Engineer: Which surface of the target, a HEPN domain-containing protein, does this nanobody cover?

Target: MKHEPESEARRWLLQAKHDLDDANFSSEGERFNLACFLSQQAAEKALKAYLMANKKEPWGHSVAELCEMASLKDSDFRNIKKRAATLDIYYIPTRYPNGLPGGIPSEAYLKEDAQRALSICNEVIDLVEKKIGIVKI

Starting nanobody: EVQLVESGGGLVQAGGSLRLSCVASGIDISDEPLAWYRQPPGNERDWVATILGTRTLYADSVKGRFTVSRDNAKNTLYLQMNSLEPEDTATYYCWDFVNVIWGQGTLVTVSS

The predicted pose of the binder on its target:
């Protein structure tokens, strides 16, 4: 039941949209490092939604790798890969050795970083929605 | 085939300087999102610096001491490390976010 591709794809896409909402909220609250991190998370989940809708089992946390997997089915994902891969700047895999969220790296990230991350994340989510086709959410 | 090859590591006394190089092949590094990471002995890899277009970002522990740059003609990413401290002792790795690859690393040892 919960393993049906379209049902799983819808669930991942809804989670991606929730993370995007949280990223926007964090940016409005000037929590720019959190906004950047959540933008990466949202794009990761959106790409997983696409892969599930196309009956592929997605792996990992890398937007770059997920985009590459998606591009095997649709070259429009290759066209956005270079931009989307930059979101992985905000994900550091070794930050969570026990599976819990770790601290976001320092306050190095600025408003401009968050605005860029949000824009790229929206681009990824919009492409995924277009390509999945259908689901009125 | 995309490869990243780091060099320039070595033994240096505290307060000294080194410049690390990461030569790329199989890609054009112009506008490529690239980073330096380091792995202190017995520890996890830590982020050091990122270059994205004209934007450079640094970990707090290296701000003001390290500078990342690139030379597009040589297809090479650099890390200039100044005012080195014993805590900077690590293997330094070059990372390409788009191709999801590491270099082999270059060892920097900073002695007291």
């Amino acid at each position: 039941m919960k393993h049906e591709p379209e049902s799983e794809a819808r669930r991942w896409l809804l989670q991606a949209k929730h993370d995007l909402d949280d990223a926007n909220f964090s940016s409005e609250g000037e929590r720019f490092n959190l906004a950047c991190f959540l933008s990466q998370q949202a794009a990761e989940k959106a790409l997983k939604a696409y892969l599930m809708a196309n009956k592929k089992e997605p792996w990992g946390h890398s937007v770059a790798e997920l985009c590459e997997m998606a591009s095997l089915k649709d070259s429009d994902f290759r066209n956005i890969k270079k931009r989307a891969a930059t979101l992985d700047i905000y994900y550091i895999p070794t930050r969570y050795p026990n599976g819990l969220p770790g601290g976001i790296p320092s306050e190095a990230y600025l408003k401009e970083d968050a605005q860029r991350a949000l824009s790229i994340c929206n681009e990824v989510i919009d492409l995924v929605e277009k390509k999945i086709g259908i689901v009125k959410i | 085939e995309v490869q990243l090859v780091e060099s320039g590591g070595g033994l240096v006394q505290a307060g000294g300087s080194l410049r690390l190089s990461c030569v790329a092949s199989g890609i054009d590094i112009s506008d490529e999102p690239l980073a330096w990471y380091r792995q202190p002995p017995g520890n996890e890899r830590d982020w050091v610096a990122t270059i994205l277009g004209t934007r450079t970002l640094y970990a707090d522990s290296v701000k003001g001491r390290f500078t990342v740059s690139r030379d597009n003609a040589k297809n090479t990413l650099y890390l200039q490390m100044n005012s080195l401290e014993p805590e900077d002792t690590a293997t330094y790795y070059c990372w390409d976010f788009v191709n999801v690859i590491w270099g082999q690393g270059t060892l920097v040892t900073v002695s007291s």

Analyst: A largely helical patch, where the target's Thr86 and Ile89 lie among charged residues such as Glu65, Lys82 and Asp113. Every structure and binding effect discussed here is computed, not measured. Numbering runs sequentially along each chain, without an antibody scheme.

Engineer: What do the binder substitutions F97L and V98A do to affinity?

Analyst: They reduce predicted affinity. In CDR3, Phe97 rests against the target's Asp88 and Ile89, while Val98 touches target Lys82 and makes a backbone hydrogen bond to Lys81. The variant has no reliable pose, but shrinking both side chains may loosen the packing.

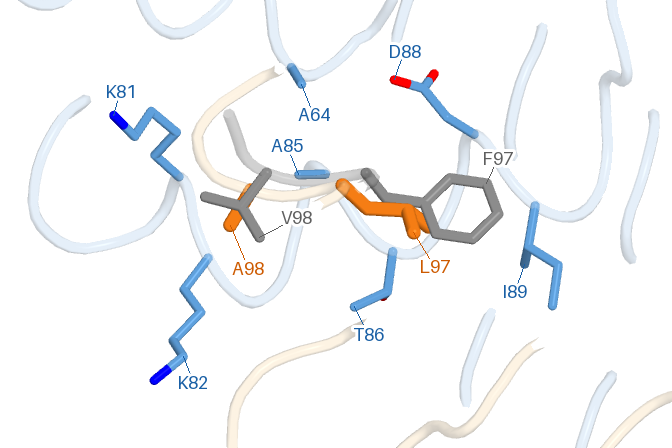
F97L and V98A near target Lys81, Lys82, Asp88 and Ile89, with old side chains gray, new ones orange and target residues blue. Only one of the repeated predictions is pictured each time, with dashes for its possible hydrogen bonds; the text follows the consensus of the predictions, so the two can differ.

Engineer: Do L57Q and Y58H damage the interface?

Analyst: No, predicted binding holds, though neither is kept. The pose shifts, and CDR2 residue 57 trades target Ala108 for Glu107 while adding a hydrogen bond to its existing partner Tyr109. Residue 58 goes from grazing Ala108 to grazing Glu107, and binder Val100 picks up target Ala64.

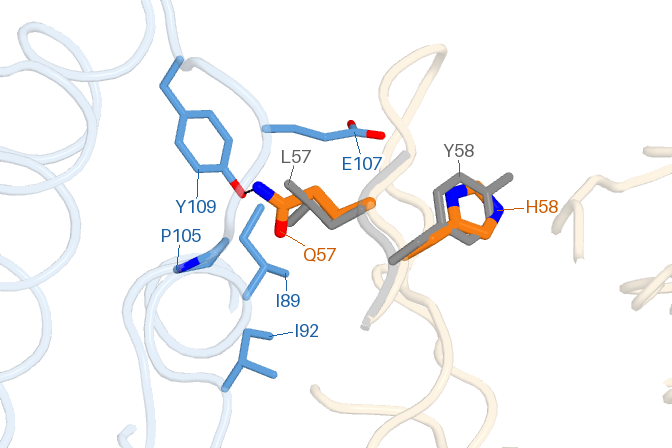
L57Q and Y58H near target Glu107 and Tyr109, with the old binder overlaid on the new pose.

Engineer: With L52Y and F97L, would binding suffer?

Analyst: Yes, it is expected to. Leu52 in CDR2 nestles against the target's Thr86, Ile89 and Arg116, sharing Ile89 with binder Phe97. Tyrosine might crowd that spot, or leucine underfill the ring's place, but no dependable pose emerges to settle it.

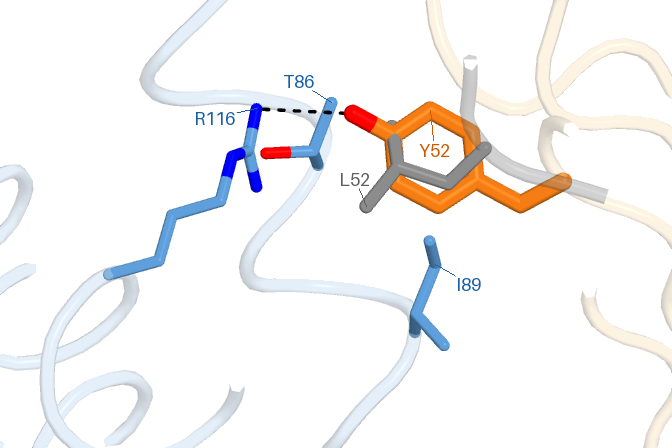
L52Y beside target Thr86, Ile89 and Arg116.

Engineer: How do L57G and Y58F affect affinity?

Analyst: They lower it in the prediction. Binder Leu57 lies against target Ala108 and Tyr109, whereas Tyr58 only brushes Ala108. The new contacts are uncertain, but glycine removes a side chain and may make the backbone too flexible.

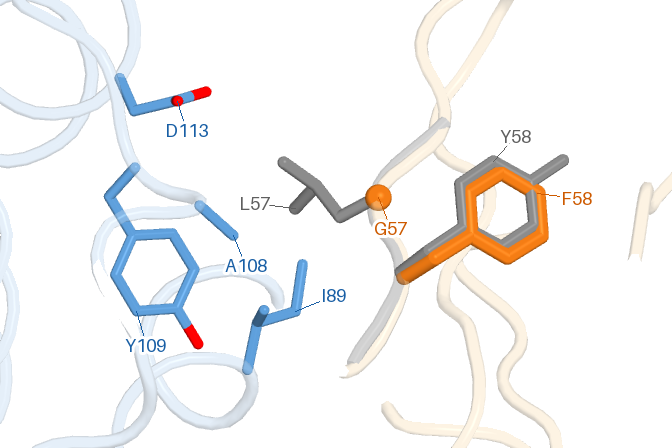
L57G and Y58F overlaid on the earlier pose, near target Ala108 and Tyr109.

Engineer: Do R55W and V98R harm the interface?

Analyst: Yes, modelled binding suffers. Arg55 in CDR2 forms a salt bridge with target Asp113, hydrogen-bonds to the Ala108 backbone and touches Leu110. Tryptophan cannot supply that charge, and Arg98 would put a positive group near target Lys81 and Lys82. Either could explain why the variant finds no convincing placement.

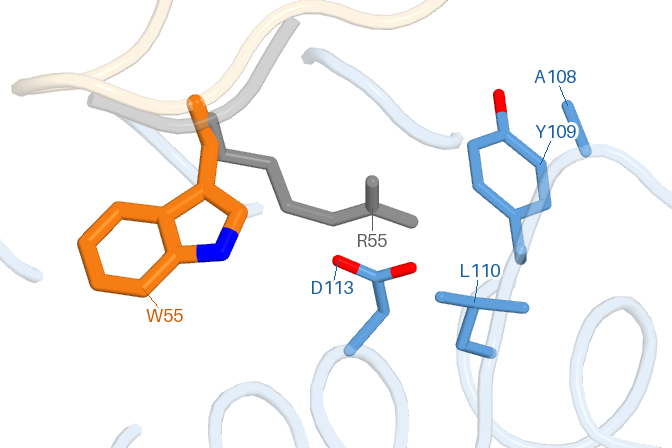
R55W overlaid on the earlier pose, near target Ala108, Leu110 and Asp113.

Engineer: Would binding suffer with I29V and E32D?

Analyst: No, predicted binding improves, and this becomes the baseline. In CDR1, residue 29 has no stable target contact before or after. Asp32 keeps the salt bridge to target Lys82, and binder Ser30 gains a backbone hydrogen bond to that lysine. The shorter acid may draw the loop closer, though Val29 could also contribute.

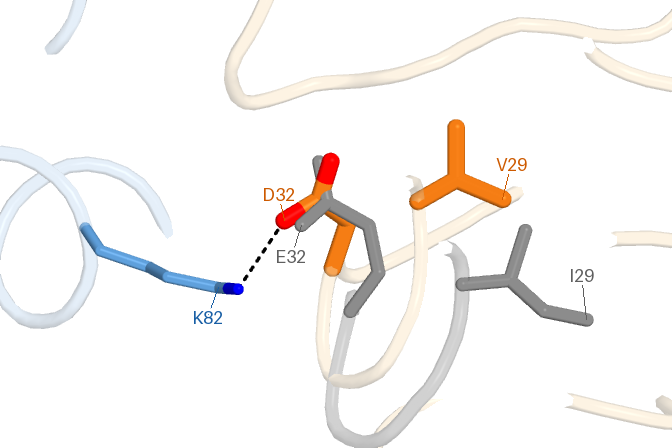
E32D and I29V with target Lys82.

Engineer: What happens to affinity with P33Y and F97E?

Analyst: It is predicted to fall sharply. Pro33 in CDR1 sits against target Thr86 and Ile89, and Phe97 against Asp88 and Ile89. No trustworthy pose results. Tyrosine may be too bulky, while glutamate would replace a hydrophobic ring with a negative charge near Asp88.

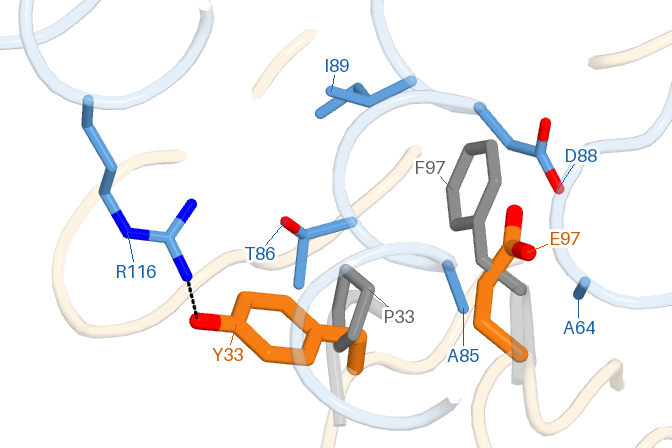
F97E and P33Y around target Thr86, Asp88 and Ile89.

Engineer: Is the interface damaged by D31G and L57I?

Analyst: No, computed binding is about level, and the baseline stands. Binder residue 31 loses a glancing contact with target Lys82, and residue 57 moves from target Tyr109 to Ile104. Binder Val98 regains its backbone bond to Lys81, missing in the baseline, but binder Asp60 approaches the like-charged target Glu107. These effects may cancel.

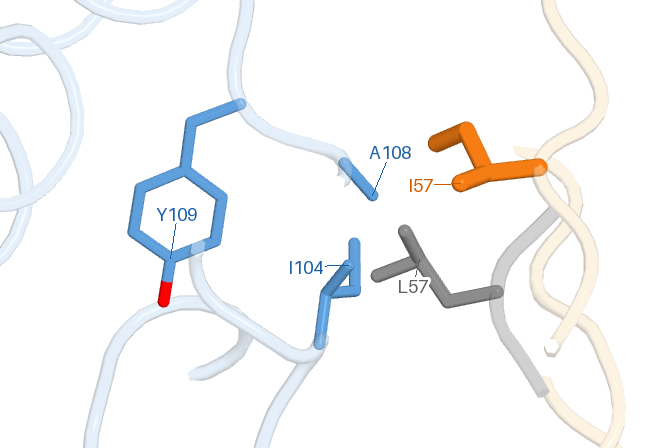
L57I among target Ile104, Ala108 and Tyr109.

Engineer: If D31L and V100A were made, would binding suffer?

Analyst: Yes, severely, by the prediction. Binder Asp31 only skims target Lys82, while Val100 in CDR3 leans on target Glu65. Alanine may be too small to keep that contact, and leucine removes a charge near the lysine, but the variant's placement is unresolved.

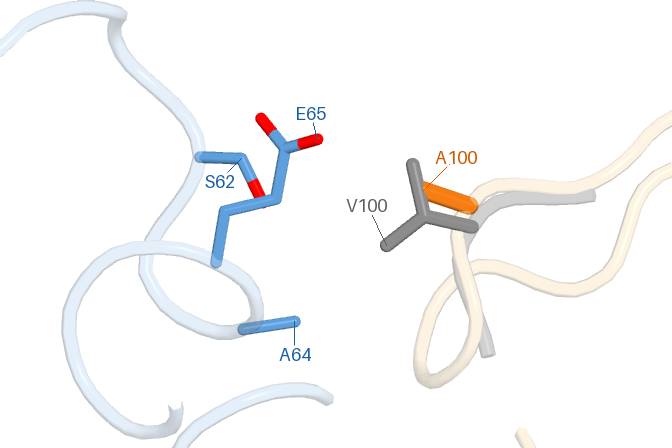
V100A overlaid on the earlier pose, near target Ser62, Ala64 and Glu65.

Engineer: What do D31S and P33S do to affinity?

Analyst: They reduce modelled affinity. Asp31's light touch on target Lys82 and Pro33's packing against Thr86 and Ile89 give way to an uncertain pose. Since the trial with Gly31 holds level, losing the rigid, nonpolar proline is the likelier cause, though it is not isolated.

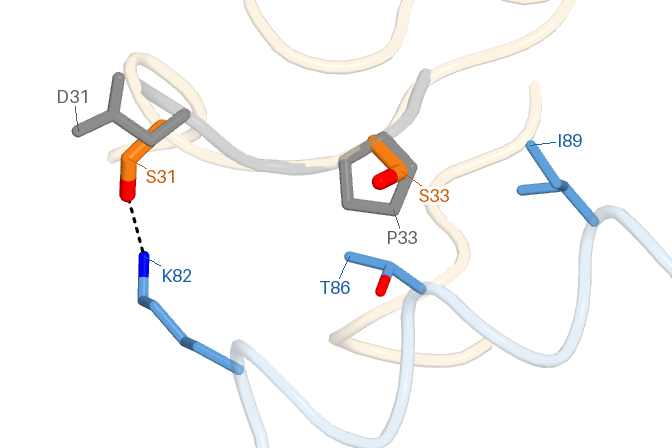
P33S and D31S near target Lys82, Thr86 and Ile89.

Engineer: Do F97Y and V100F damage the interface?

Analyst: Yes, predicted binding suffers greatly. Tyrosine adds a hydroxyl to the ring that meets target Asp88 and Ile89, and phenylalanine adds bulk where valine meets target Glu65. Either site may lack room, although there is no firm pose to show a clash.

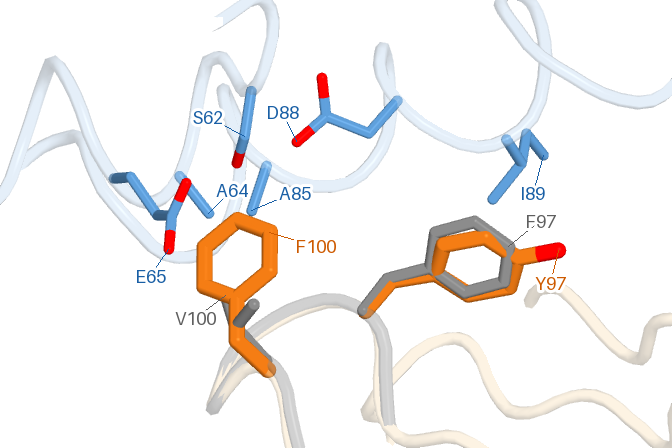
V100F and F97Y overlaid on the earlier pose, near target Glu65, Asp88 and Ile89.

Engineer: Would S30T and V100T weaken binding?

Analyst: No, it is predicted to improve greatly, and both join the baseline. Thr30 merely grazes target Lys82, losing Ser30's backbone bond, while binder Val98 recovers its own to target Lys81. Thr100 lies against Glu65 as valine does. Similar size with added polarity may suit that acidic neighbour, but the contacts do not explain so large a gain or apportion it.

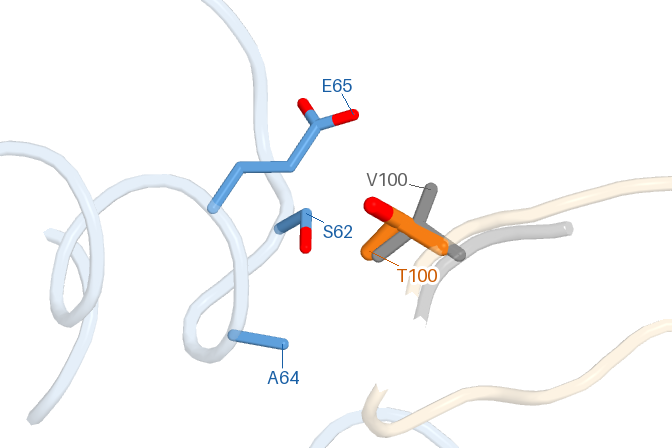
V100T beside target Ser62, Ala64 and Glu65.

Engineer: How does affinity respond to T30S and T100F?

Analyst: Computed affinity drops steeply. The binder's faint Thr30 contact with Lys82 and its Thr100 contact with Glu65 have no reliable counterparts in the variant. Both trials containing Phe100 fare very poorly, suggesting that a ring fits badly here.

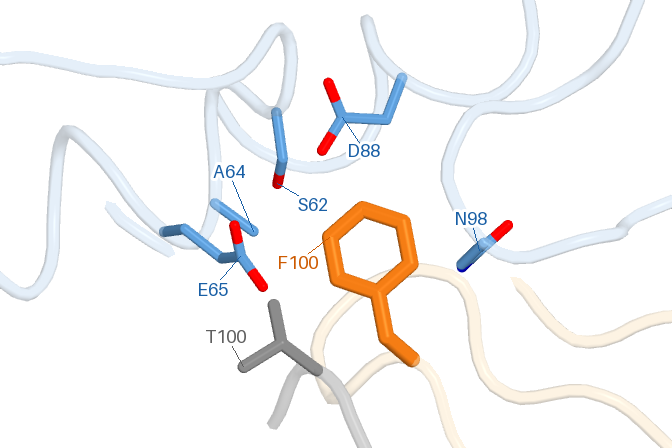
T100F near target Ser62, Ala64, Glu65 and Asp88.

Engineer: Do T30S and T100L hurt the interface?

Analyst: Yes, binding is expected to weaken. Ser30 loses the faint touch on target Lys82, although Leu100 reaches target Ala64 as well as Glu65. Because the previous trial also carries T30S, leucine appears less harmful than phenylalanine, perhaps because it is smaller.

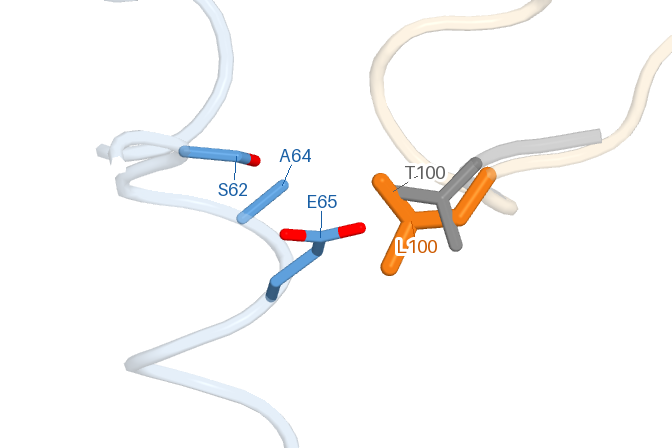
T100L beside target Ser62, Ala64 and Glu65.

Engineer: With D32N and P33Q, would binding suffer?

Analyst: Yes, the predicted loss is large. Asparagine lacks the charge Asp32 offers target Lys82, and glutamine puts a flexible polar chain where proline meets Thr86 and Ile89. No credible pose remains, possibly because two CDR1 anchors go at once.

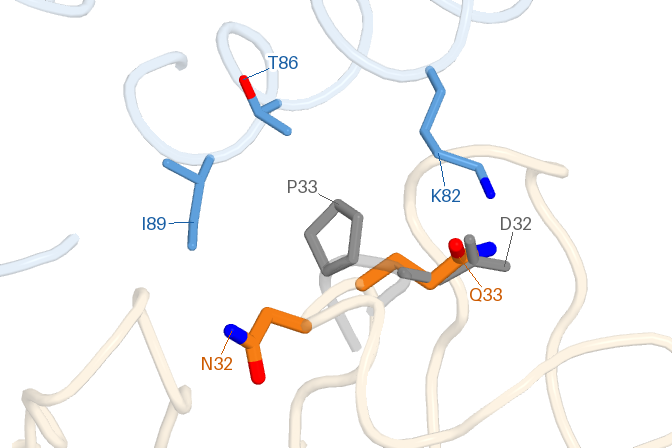
P33Q and D32N near target Lys82, Thr86 and Ile89.

Engineer: What do L52E and T100R do to affinity?

Analyst: They greatly reduce predicted affinity. Glu52 keeps leucine's contacts with target Thr86 and Ile89 and adds a salt bridge to Arg116. Arg100 still touches target Glu65, adding a salt bridge to it and a hydrogen bond to Ser62, and binder Leu57 gains target Ala108. These contacts do not explain the loss; stripping water from the new charges may cost more than pairing returns.

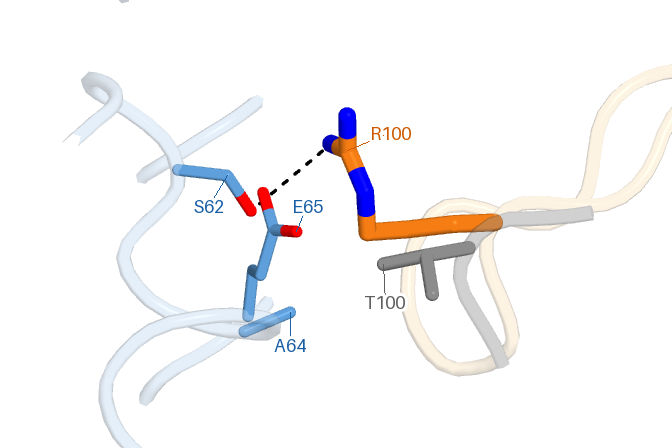
T100R beside target Ser62, Ala64 and Glu65.

Engineer: Which design comes out best overall?

Analyst: The one carrying I29V, S30T, E32D and V100T. Its predicted binding is far better than the starting design's, with moderate confidence in the interface.

Final sequence: EVQLVESGGGLVQAGGSLRLSCVASGIDVTDDPLAWYRQPPGNERDWVATILGTRTLYADSVKGRFTVSRDNAKNTLYLQMNSLEPEDTATYYCWDFVNTIWGQGTLVTVSS

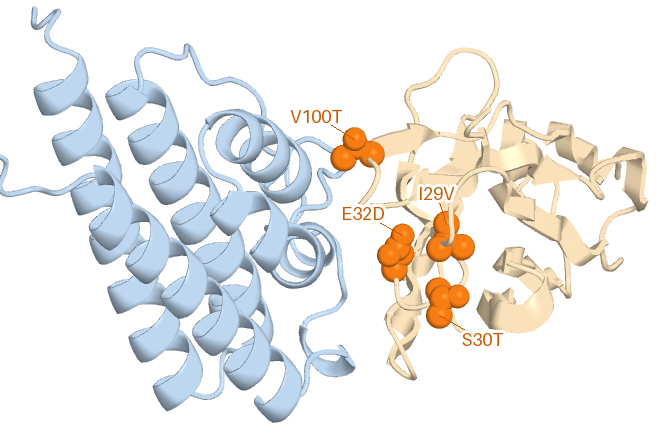
The final complex, with the target pale blue, the binder pale orange and side chains differing from the start as orange spheres.

Engineer: What does this target want from a binder?

Analyst: The predictions favor largely nonpolar packing around target Ile89, supplied by binder Pro33, Thr50, Leu52 and Phe97. Around that, they favor a short acid at binder position 32 for Lys82, arginine at 55 for Asp113, valine at 98 beside Lys81 and Lys82, and compact, polar threonine at 100 against Glu65. In the final model, framework Asn43 and Asp46 also engage target Arg95, and Trp47 covers target Ile92 and Ile104.

Substitutions come in pairs, so individual preferences are inferences. Binder position 57 appears to accept glutamine or isoleucine. The predictions disfavor glycine there, replacing Pro33 or Phe97, tyrosine or glutamate at 52, and shrinking or enlarging residue 100, even when a larger side chain adds contacts.